Substitutions in a nanobody modelled against (S)-2-haloacid dehalogenase

The nanobody covered a patch of loops and adjoining strands on (S)-2-haloacid dehalogenase from Pseudomonadota, where both ends of the enzyme's chain lay close together. The surface mixed charged side chains, small nonpolar spots and exposed backbone. All structures and binding effects here were computed, so experiments might show something different.

Target sequence: MSHAIAFDVYGTLIDTQAVSARLAELIGEKAPAISRAWRQKQLEYSFRRGLMHDYCDFAVCTRQALIFACREAAVDIDEAAVELAMQAYADLDAFPDVRPGLEALRQDGLKLYAFSNGSREAVERLLRRAGILDYFDGVVSVEDVRSFKPDPQVYAHLLRVCDLPASKVYLVSGNPFDILGAAHAGLRTAWLRRDPKAVFDPWEIEPDVTVANFGSIVETISCS

Starting nanobody: EVQLVESGGGLVQPGGSLRLSCAASGFPLDSYIIAWFRQAPGKEREFVAESGRSGRTNYGASVVGRFTMSRDDSKNTVYLQMNSLRAEDTAVYYCAAINKNPPSFDTDYWGQGTLVTVSS

The two are predicted to dock like this:
């Protein structure tokens, strides 16, 4: 019987640090604070869209969150600068440990999926640009069910694509909200804690494993 | 020792119903994740239903809406109610107990299987 791993994309496979650097070029010294507010509001808008049953492409959440973060900081940003900031999301690299880790997992016969709030087209383009698309047996986008993580519908959709019991599927994510959603749906969970200062949500649910890097995922999960 | 015994298989006409049972011994049901699988001749084993540790029941795409999983903790038994049966549901049905403790994918307990035949 097969086992599968589903990977969160942004911040898990794909390093989003370059987006902050690009924003600093566009808006200057307030960029660190705006970048933090941007990320927080991007997720908040996706949660609202899911809860309201008013789905839009994640890129719309991303764009509107940038506009909000700039306005909150009293920074004027014109449409051309918004477009350049948005384009930075399309041109990102994988973390250095990802490709070797994916190679090792493929050698162990695991089914591998990318699982994202992003549209399938955007995620496939990004993974292809990063040189890692071909390691995946599938790209699963929440657009197929028109909601966002951590809505139970997106995890149910992932399980339908995997066609495996939840207990045979690991979700690997750097995002605690994604770990909570996957655990609620019955998946096994690996929290990828790349920042040792990161805090997991103090809920009654804990990740099944916590690892500091992609290599530790291979050692921990690939034990079939 | 952990043991699983399936029963309730048989011959049924298309559109009919069956209830399969999986009697567990050697462990309390709440210690394991219980799942149903099936295998048709010449096919790979296919996921049917799972009673997850979150209390959420998950179903395979081919059976969702037609099959229902339930449990009776007093009898240490899990059930699979199969409705609106089709010819493609013909298979040997297996009950499995899956270890809740990560990362233990390697130690699953399987029953012997019970044959379900859907034919006129």
């Amino acid at each position: 019987m097969s086992h599968a791993i589903a990977f969160d994309v942004y911040g898990t496979l794909i390093d989003t640090q370059a987006v902050s650097a690009r924003l600093a070029e566009l808006i200057g010294e307030k960029a660190p604070a705006i970048s933090r507010a941007w990320r927080q509001k991007q997720l908040e808008y996706s949660f609202r869209r899911g809860l309201m049953h008013d789905y839009c492409d994640f890129a719309v959440c991303t764009r509107q969150a940038l506009i909000f973060a700039c306005r909150e900081a009293a920074v004027d940003i014109d449409e051309a600068a918004v477009e350049l900031a948005m384009q930075a999301y399309a041109d990102l690299d994988a973390f250095p440990d990802v490709r070797p880790g994916l190679e090792a997992l493929r050698q162990d016969g695991l089914k591998l999926y990318a699982f994202s709030n992003g549209s399938r087209e955007a995620v496939e383009r990004l993974l292809r640009r990063a040189g890692i698309l071909d390691y995946f047996d599938g790209v699963v986008s929440v657009e197929d069910v028109r909601s966002f993580k951590p809505d139970p519908q997106v995890y149910a959709h992932l399980l339908r694509v995997c066609d495996l019991p939840a207990s045979k599927v690991y979700l690997v994510s750097g995002n605690p909200f994604d770990i909570l959603g996957a655990a609620h749906a019955g998946l096994r969970t690996a929290w990828l804690r790349r920042d040792p200062k990161a805090v997991f949500d103090p809920w009654e649910i804990e990740p099944d494993v916590t690892v500091a890097n992609f290599g530790s995922i291979v050692e921990t999960i690939s034990c079939s | 020792e952990v043991q699983l015994v399936e029963s309730g298989g048989g011959l049924v006409q298309p559109g009919g119903s069956l209830r399969l049972s999986c009697a567990a011994s050697g462990f309390p049901l709440d210690s394991y994740i219980i799942a149903w699988f099936r295998q048709a001749p010449g096919k790979e084993r296919e996921f049917v239903a799972e009673s997850g540790r979150s209390g959420r029941t998950n179903y395979g795409a081919s059976v969702v809406g037609r099959f229902t999983m339930s449990r009776d903790d007093s009898k240490n038994t899990v059930y699979l109610q199969m409705n609106s049966l089709r010819a493609e549901d013909t298979a040997v049905y297996y009950c499995a107990a899956i270890n809740k403790n990560p990362p233990s994918f390697d130690t699953d307990y399987w029953g012997q299987g019970t044959l379900v035949t859907v034919s006129s």

Residues were numbered sequentially along each chain, without an antibody numbering scheme. At the start, the binder's framework residues Phe37 and Phe47 and CDR2 residue Glu50 lay against the target loop around Pro165. CDR3 reached target Lys168, Tyr170 and Arg188. Each mutant was compared with the parent sequence, meaning the best design up to that point.

E50D in CDR2 with P103A in CDR3 was predicted to diminish binding. Binder Glu50 had rested on target Pro165 and Ala166 and hydrogen bonded to the backbone of Ala166 and Ser167, while Pro103 only grazed target Tyr170 and Thr220. The mutant could not be placed reliably. The shorter aspartate may have fallen short of the backbone, or alanine may have loosened CDR3.

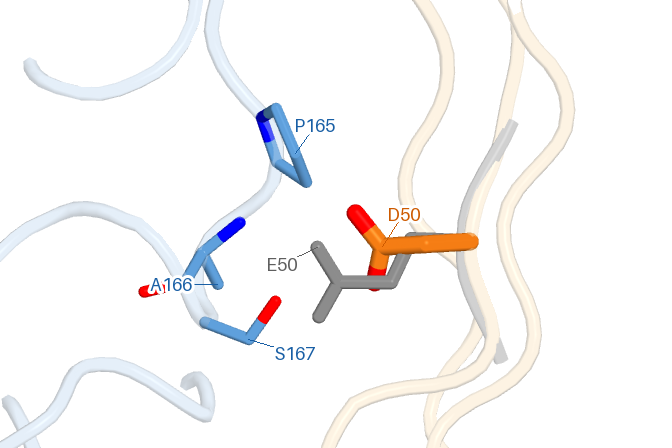
E50D overlaid on the parent pose near target Pro165, Ala166 and Ser167, with the old side chain gray, the new one orange and target residues blue. The close-ups each come from a single predicted structure, whose polar contacts are dashed; the text counts only contacts that most of the models share.

The CDR3 mutant P102Y, D108Y ranked lower and had no dependable binding geometry. Binder Pro102 had made only slight contact with target Tyr170 and Arg188, but Asp108 had formed a salt bridge with target Lys168. Tyrosine could not supply that negative charge, a plausible cost, though added bulk at position 102 may also have mattered.

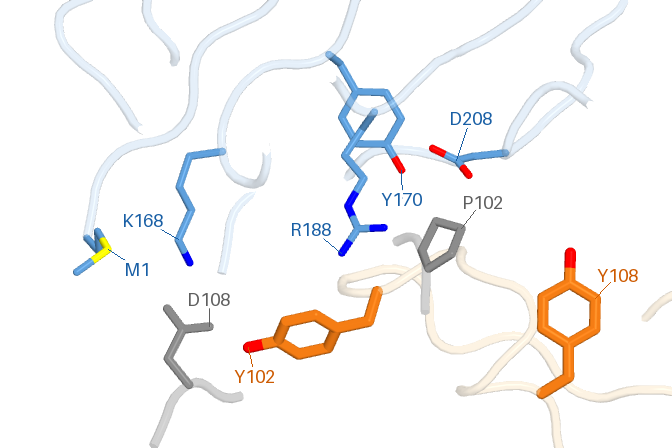
P102Y and D108Y with target Met1, Lys168, Tyr170, Arg188 and Asp208.

P102E with F105E left predicted binding about the same, and the parent sequence stayed. Binder Phe105 had nestled among target His3, Lys168, Tyr170 and Arg188, with a backbone hydrogen bond to Lys168. Glu105 merely brushed target Ser224, Glu102 found no lasting partner, and binder Ile98 gained packing on target Pro165. The contacts did not explain why losing the ring cost so little.

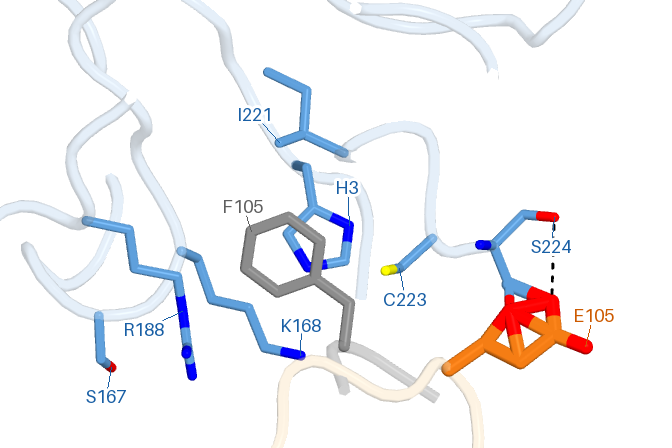
F105E with target His3, Ser167, Lys168, Arg188, Ile221, Cys223 and Ser224.

Combining N58Y in CDR2 with P102S gave a poorer predicted binder. Binder Asn58 had sat at the edge of target Leu159, Ala166 and Ala185, and Pro102 had also made only light contact. No convincing complex emerged. Tyrosine might have been too large for its site, but this pair alone could not separate the two effects.

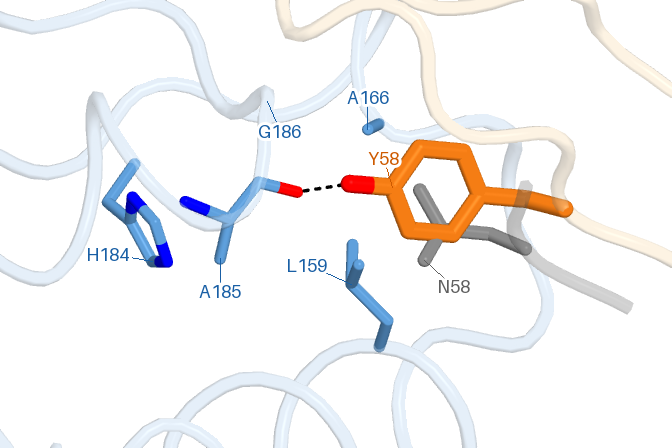
N58Y with target Leu159, Ala166, His184, Ala185 and Gly186.

S54R in CDR2 and S104R in CDR3 together were predicted to boost binding. Binder position 54 traded a hydrogen bond to the backbone of target His184 for packing on Ile205. Ser104 had lacked a consistent partner, whereas Arg104 hydrogen bonded to the backbone of target Ser222. Binder Arg56 also settled against target Ala185. Arginine's reach probably helped extend the interface, although neither substitution could be credited separately. This mutant became the parent sequence.

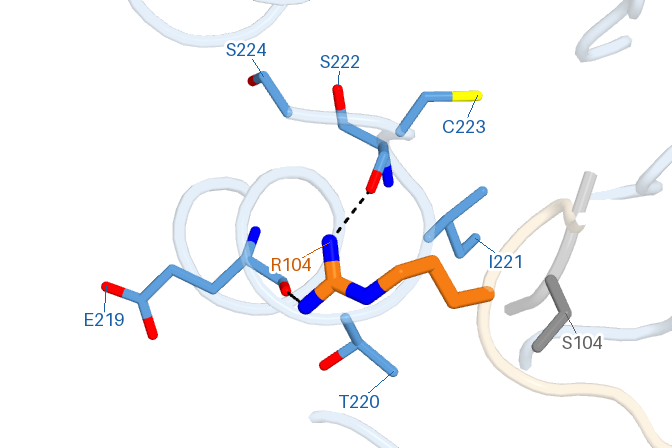
S104R, with the earlier binder overlaid on the new pose, beside target Glu219 through Ser224.

Pairing N58Y with the CDR3 substitution N101Q was predicted to be harmful, and the binder's placement became uncertain. Binder Asn58 had still lightly touched the target, and Asn101 had hydrogen bonded through its backbone to target Arg188. Glutamine retained the same backbone atoms, so suspicion fell somewhat more on tyrosine, which had now appeared in two lower-ranked mutants.

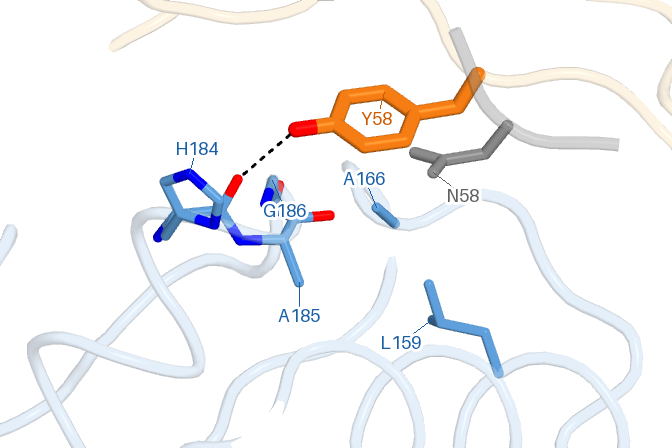
N58Y beside target Leu159, Ala166, His184, Ala185 and Gly186.

N58R with R104M also ranked lower, without a trustworthy pose. The methionine side chain could not reproduce the hydrogen bond from binder Arg104 to the backbone of target Ser222. Arginine at position 58 again put a large side chain where asparagine had only skimmed the surface. Either could have accounted for the decline.

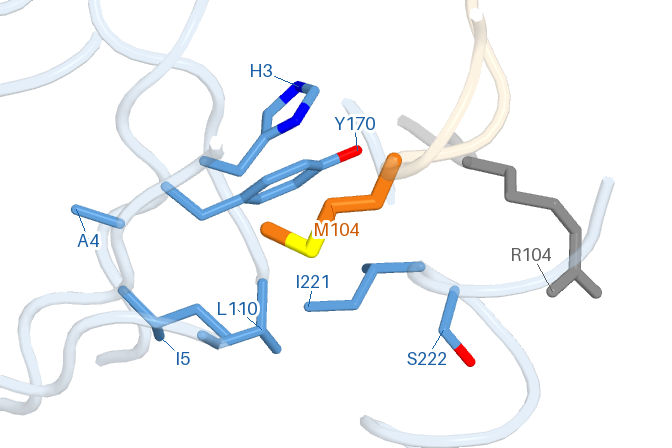
R104M with target His3, Ala4, Ile5, Leu110, Tyr170, Ile221 and Ser222.

K100M, alone in CDR3, produced a better predicted binder and was carried forward. Binder Lys100 had held no stable contact, while Met100 packed against target Ser167 and Arg188. A neutral, flexible chain probably suited the arginine's neighborhood better than another positive charge. Binder Arg104 gained a hydrogen bond to target Ser224 and Phe105 a backbone hydrogen bond with Ile221, while Pro102 lost packing on target Asp208.

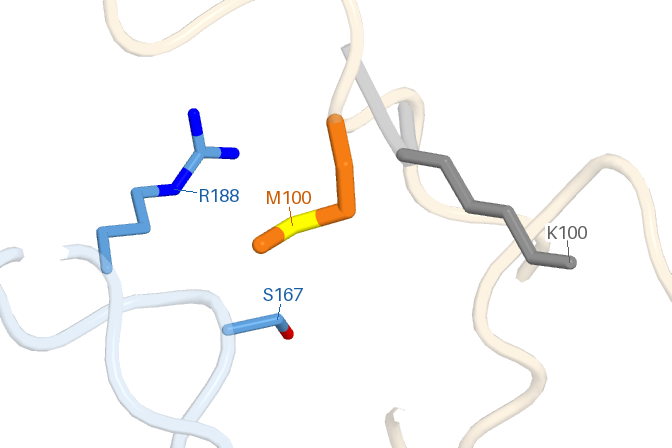
K100M with target Ser167 and Arg188.

D108S was predicted to diminish binding sharply. It removed the salt bridge between binder Asp108 and target Lys168, and the mutant could no longer be positioned with confidence. Because serine is small, crowding was an unlikely cause. Together with the earlier tyrosine mutant, this pointed to a need for the negative charge.

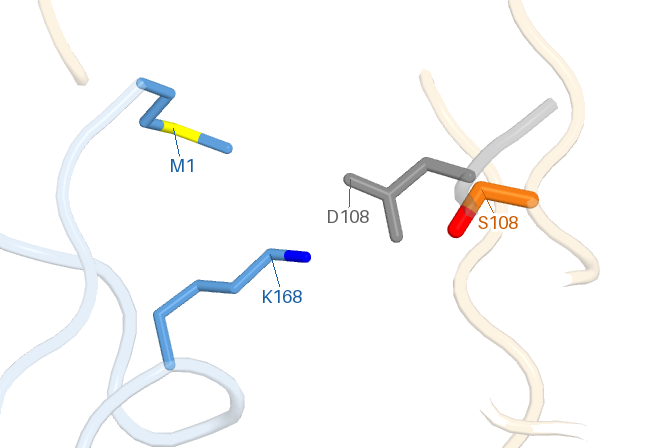
D108S overlaid on the parent pose near target Met1 and Lys168.

On its own, P102S was predicted to be helpful, and it joined the parent sequence. Binder Pro102 had scarcely reached target Arg188, whereas Ser102 formed a backbone hydrogen bond with it. Binder Arg104 lost its bond to target Ser224. Removing proline's ring may have let the loop adjust with little added bulk. The result also implicated N58Y in the earlier pairing, although the parent sequence had changed since then.

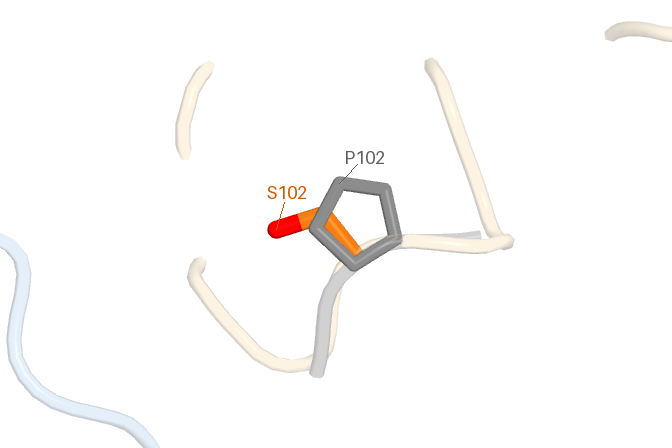
P102S, with no target residue near enough to be drawn.

The CDR3 substitution I98Q ranked lower. Binder Ile98 had packed against target Ser167 and Lys168, and Gln98 instead hydrogen bonded to Ser167 and Arg188. Binder Arg54 regained packing on target Ile205, but Arg53 lost a hydrogen bond to the backbone of target Leu187, Ala61 lost one to Asp163, and Met100 came away from Ser167. The new polar contacts apparently did not repay the lost nonpolar fit and the disturbance elsewhere.

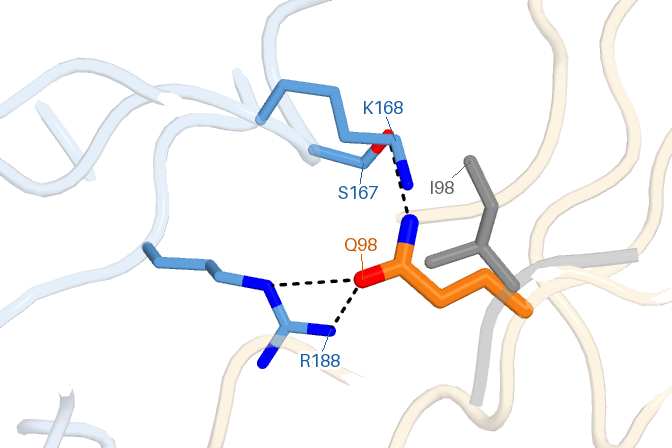
I98Q with target Ser167, Lys168 and Arg188.

I33A in CDR1 with T107S in CDR3 was predicted to boost binding, and both were retained. Binder Ile33 had pressed on target Ser167, which Ala33 hardly reached, and neither residue at position 107 held a contact. Binder Ile98 gained packing on target Pro165, while Arg56 left target Ala185. Smaller side chains might have allowed closer seating, but the contacts gave no clear explanation.

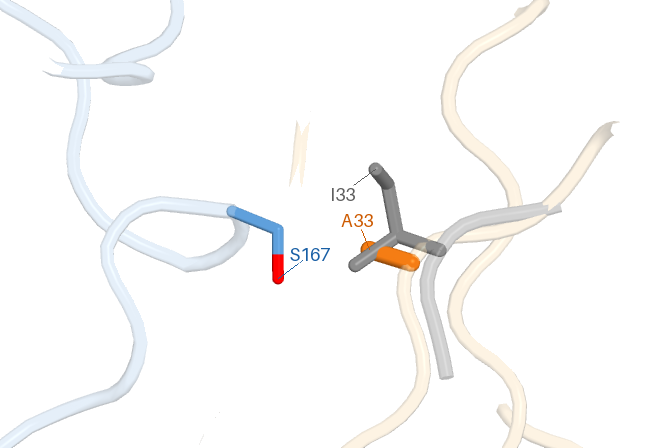
I33A with target Ser167.

N101K was predicted to be harmless but brought no gain, so it was not kept. By this stage binder Asn101 had no persistent target contact, and lysine made none either, consistent with a tolerant position. Binder Arg56 returned to target Ala185.

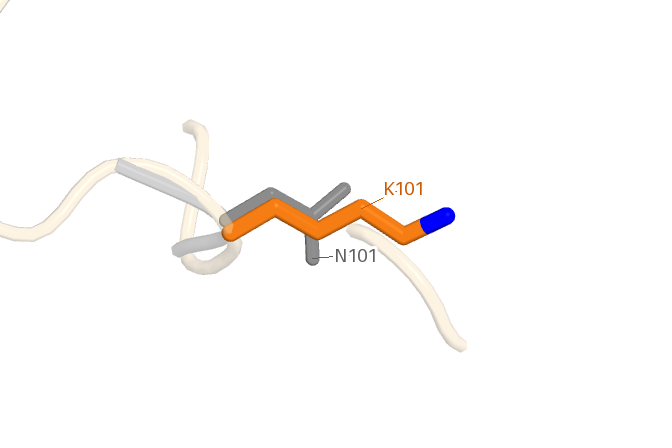
N101K, with no target residue close enough to be shown.

R53P in CDR2 with F105P gave a poorer predicted binder. Binder Arg53 had packed on target Gly186, hydrogen bonded to the Leu187 backbone and formed a salt bridge with Asp208, all of which proline lost. Pro105 still lay against target His3, Lys168 and Arg188 and made a backbone hydrogen bond to Lys168, but gave up Leu110, Tyr170, Ile221 and Cys223. Binder Ile98 and Pro103 lost packing on target Pro165 and Thr220, respectively, while Arg56 gained it on Ala185. Since an earlier mutant had tolerated losing Phe105, Arg53 seemed the likelier cause, though neither proline was tested alone.

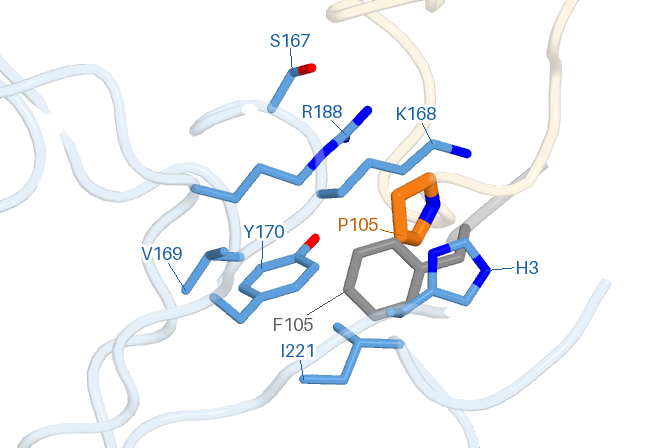
F105P with target His3, Ser167, Lys168, Val169, Tyr170, Arg188 and Ile221.

The best design overall carried I33A, S54R, K100M, P102S, S104R and T107S. It ranked far higher than the starting nanobody and had a confidently modelled interface.

Final sequence: EVQLVESGGGLVQPGGSLRLSCAASGFPLDSYAIAWFRQAPGKEREFVAESGRRGRTNYGASVVGRFTMSRDDSKNTVYLQMNSLRAEDTAVYYCAAINMNSPRFDSDYWGQGTLVTVSS

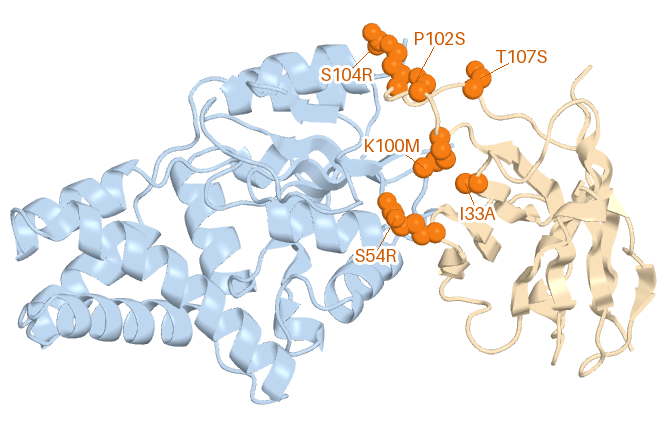
The final complex, with the target pale blue, the binder pale orange and side chains differing from the start as orange spheres.

The predictions most clearly favored an acidic side chain at binder position 108, facing target Lys168. They also favored nonpolar Ile98 and Met100 against the target's Pro165 to Lys168 loop and Arg188, and a small serine at 102 whose backbone could bond to Arg188. Paired substitutions gave weaker support to Glu50 reaching the loop's backbone, Arg53 meeting target Asp208, arginines at 54 and 104 reaching target Ile205 and the C-terminal backbone, and small residues at 33 and 107. Binder Phe37 and Phe47 covered target Pro165 but were never varied, and Phe105 packed broadly without proving essential. The predictions argued against removing the charge at 108, making 98 polar and, less certainly, enlarging 58 or placing proline at 53.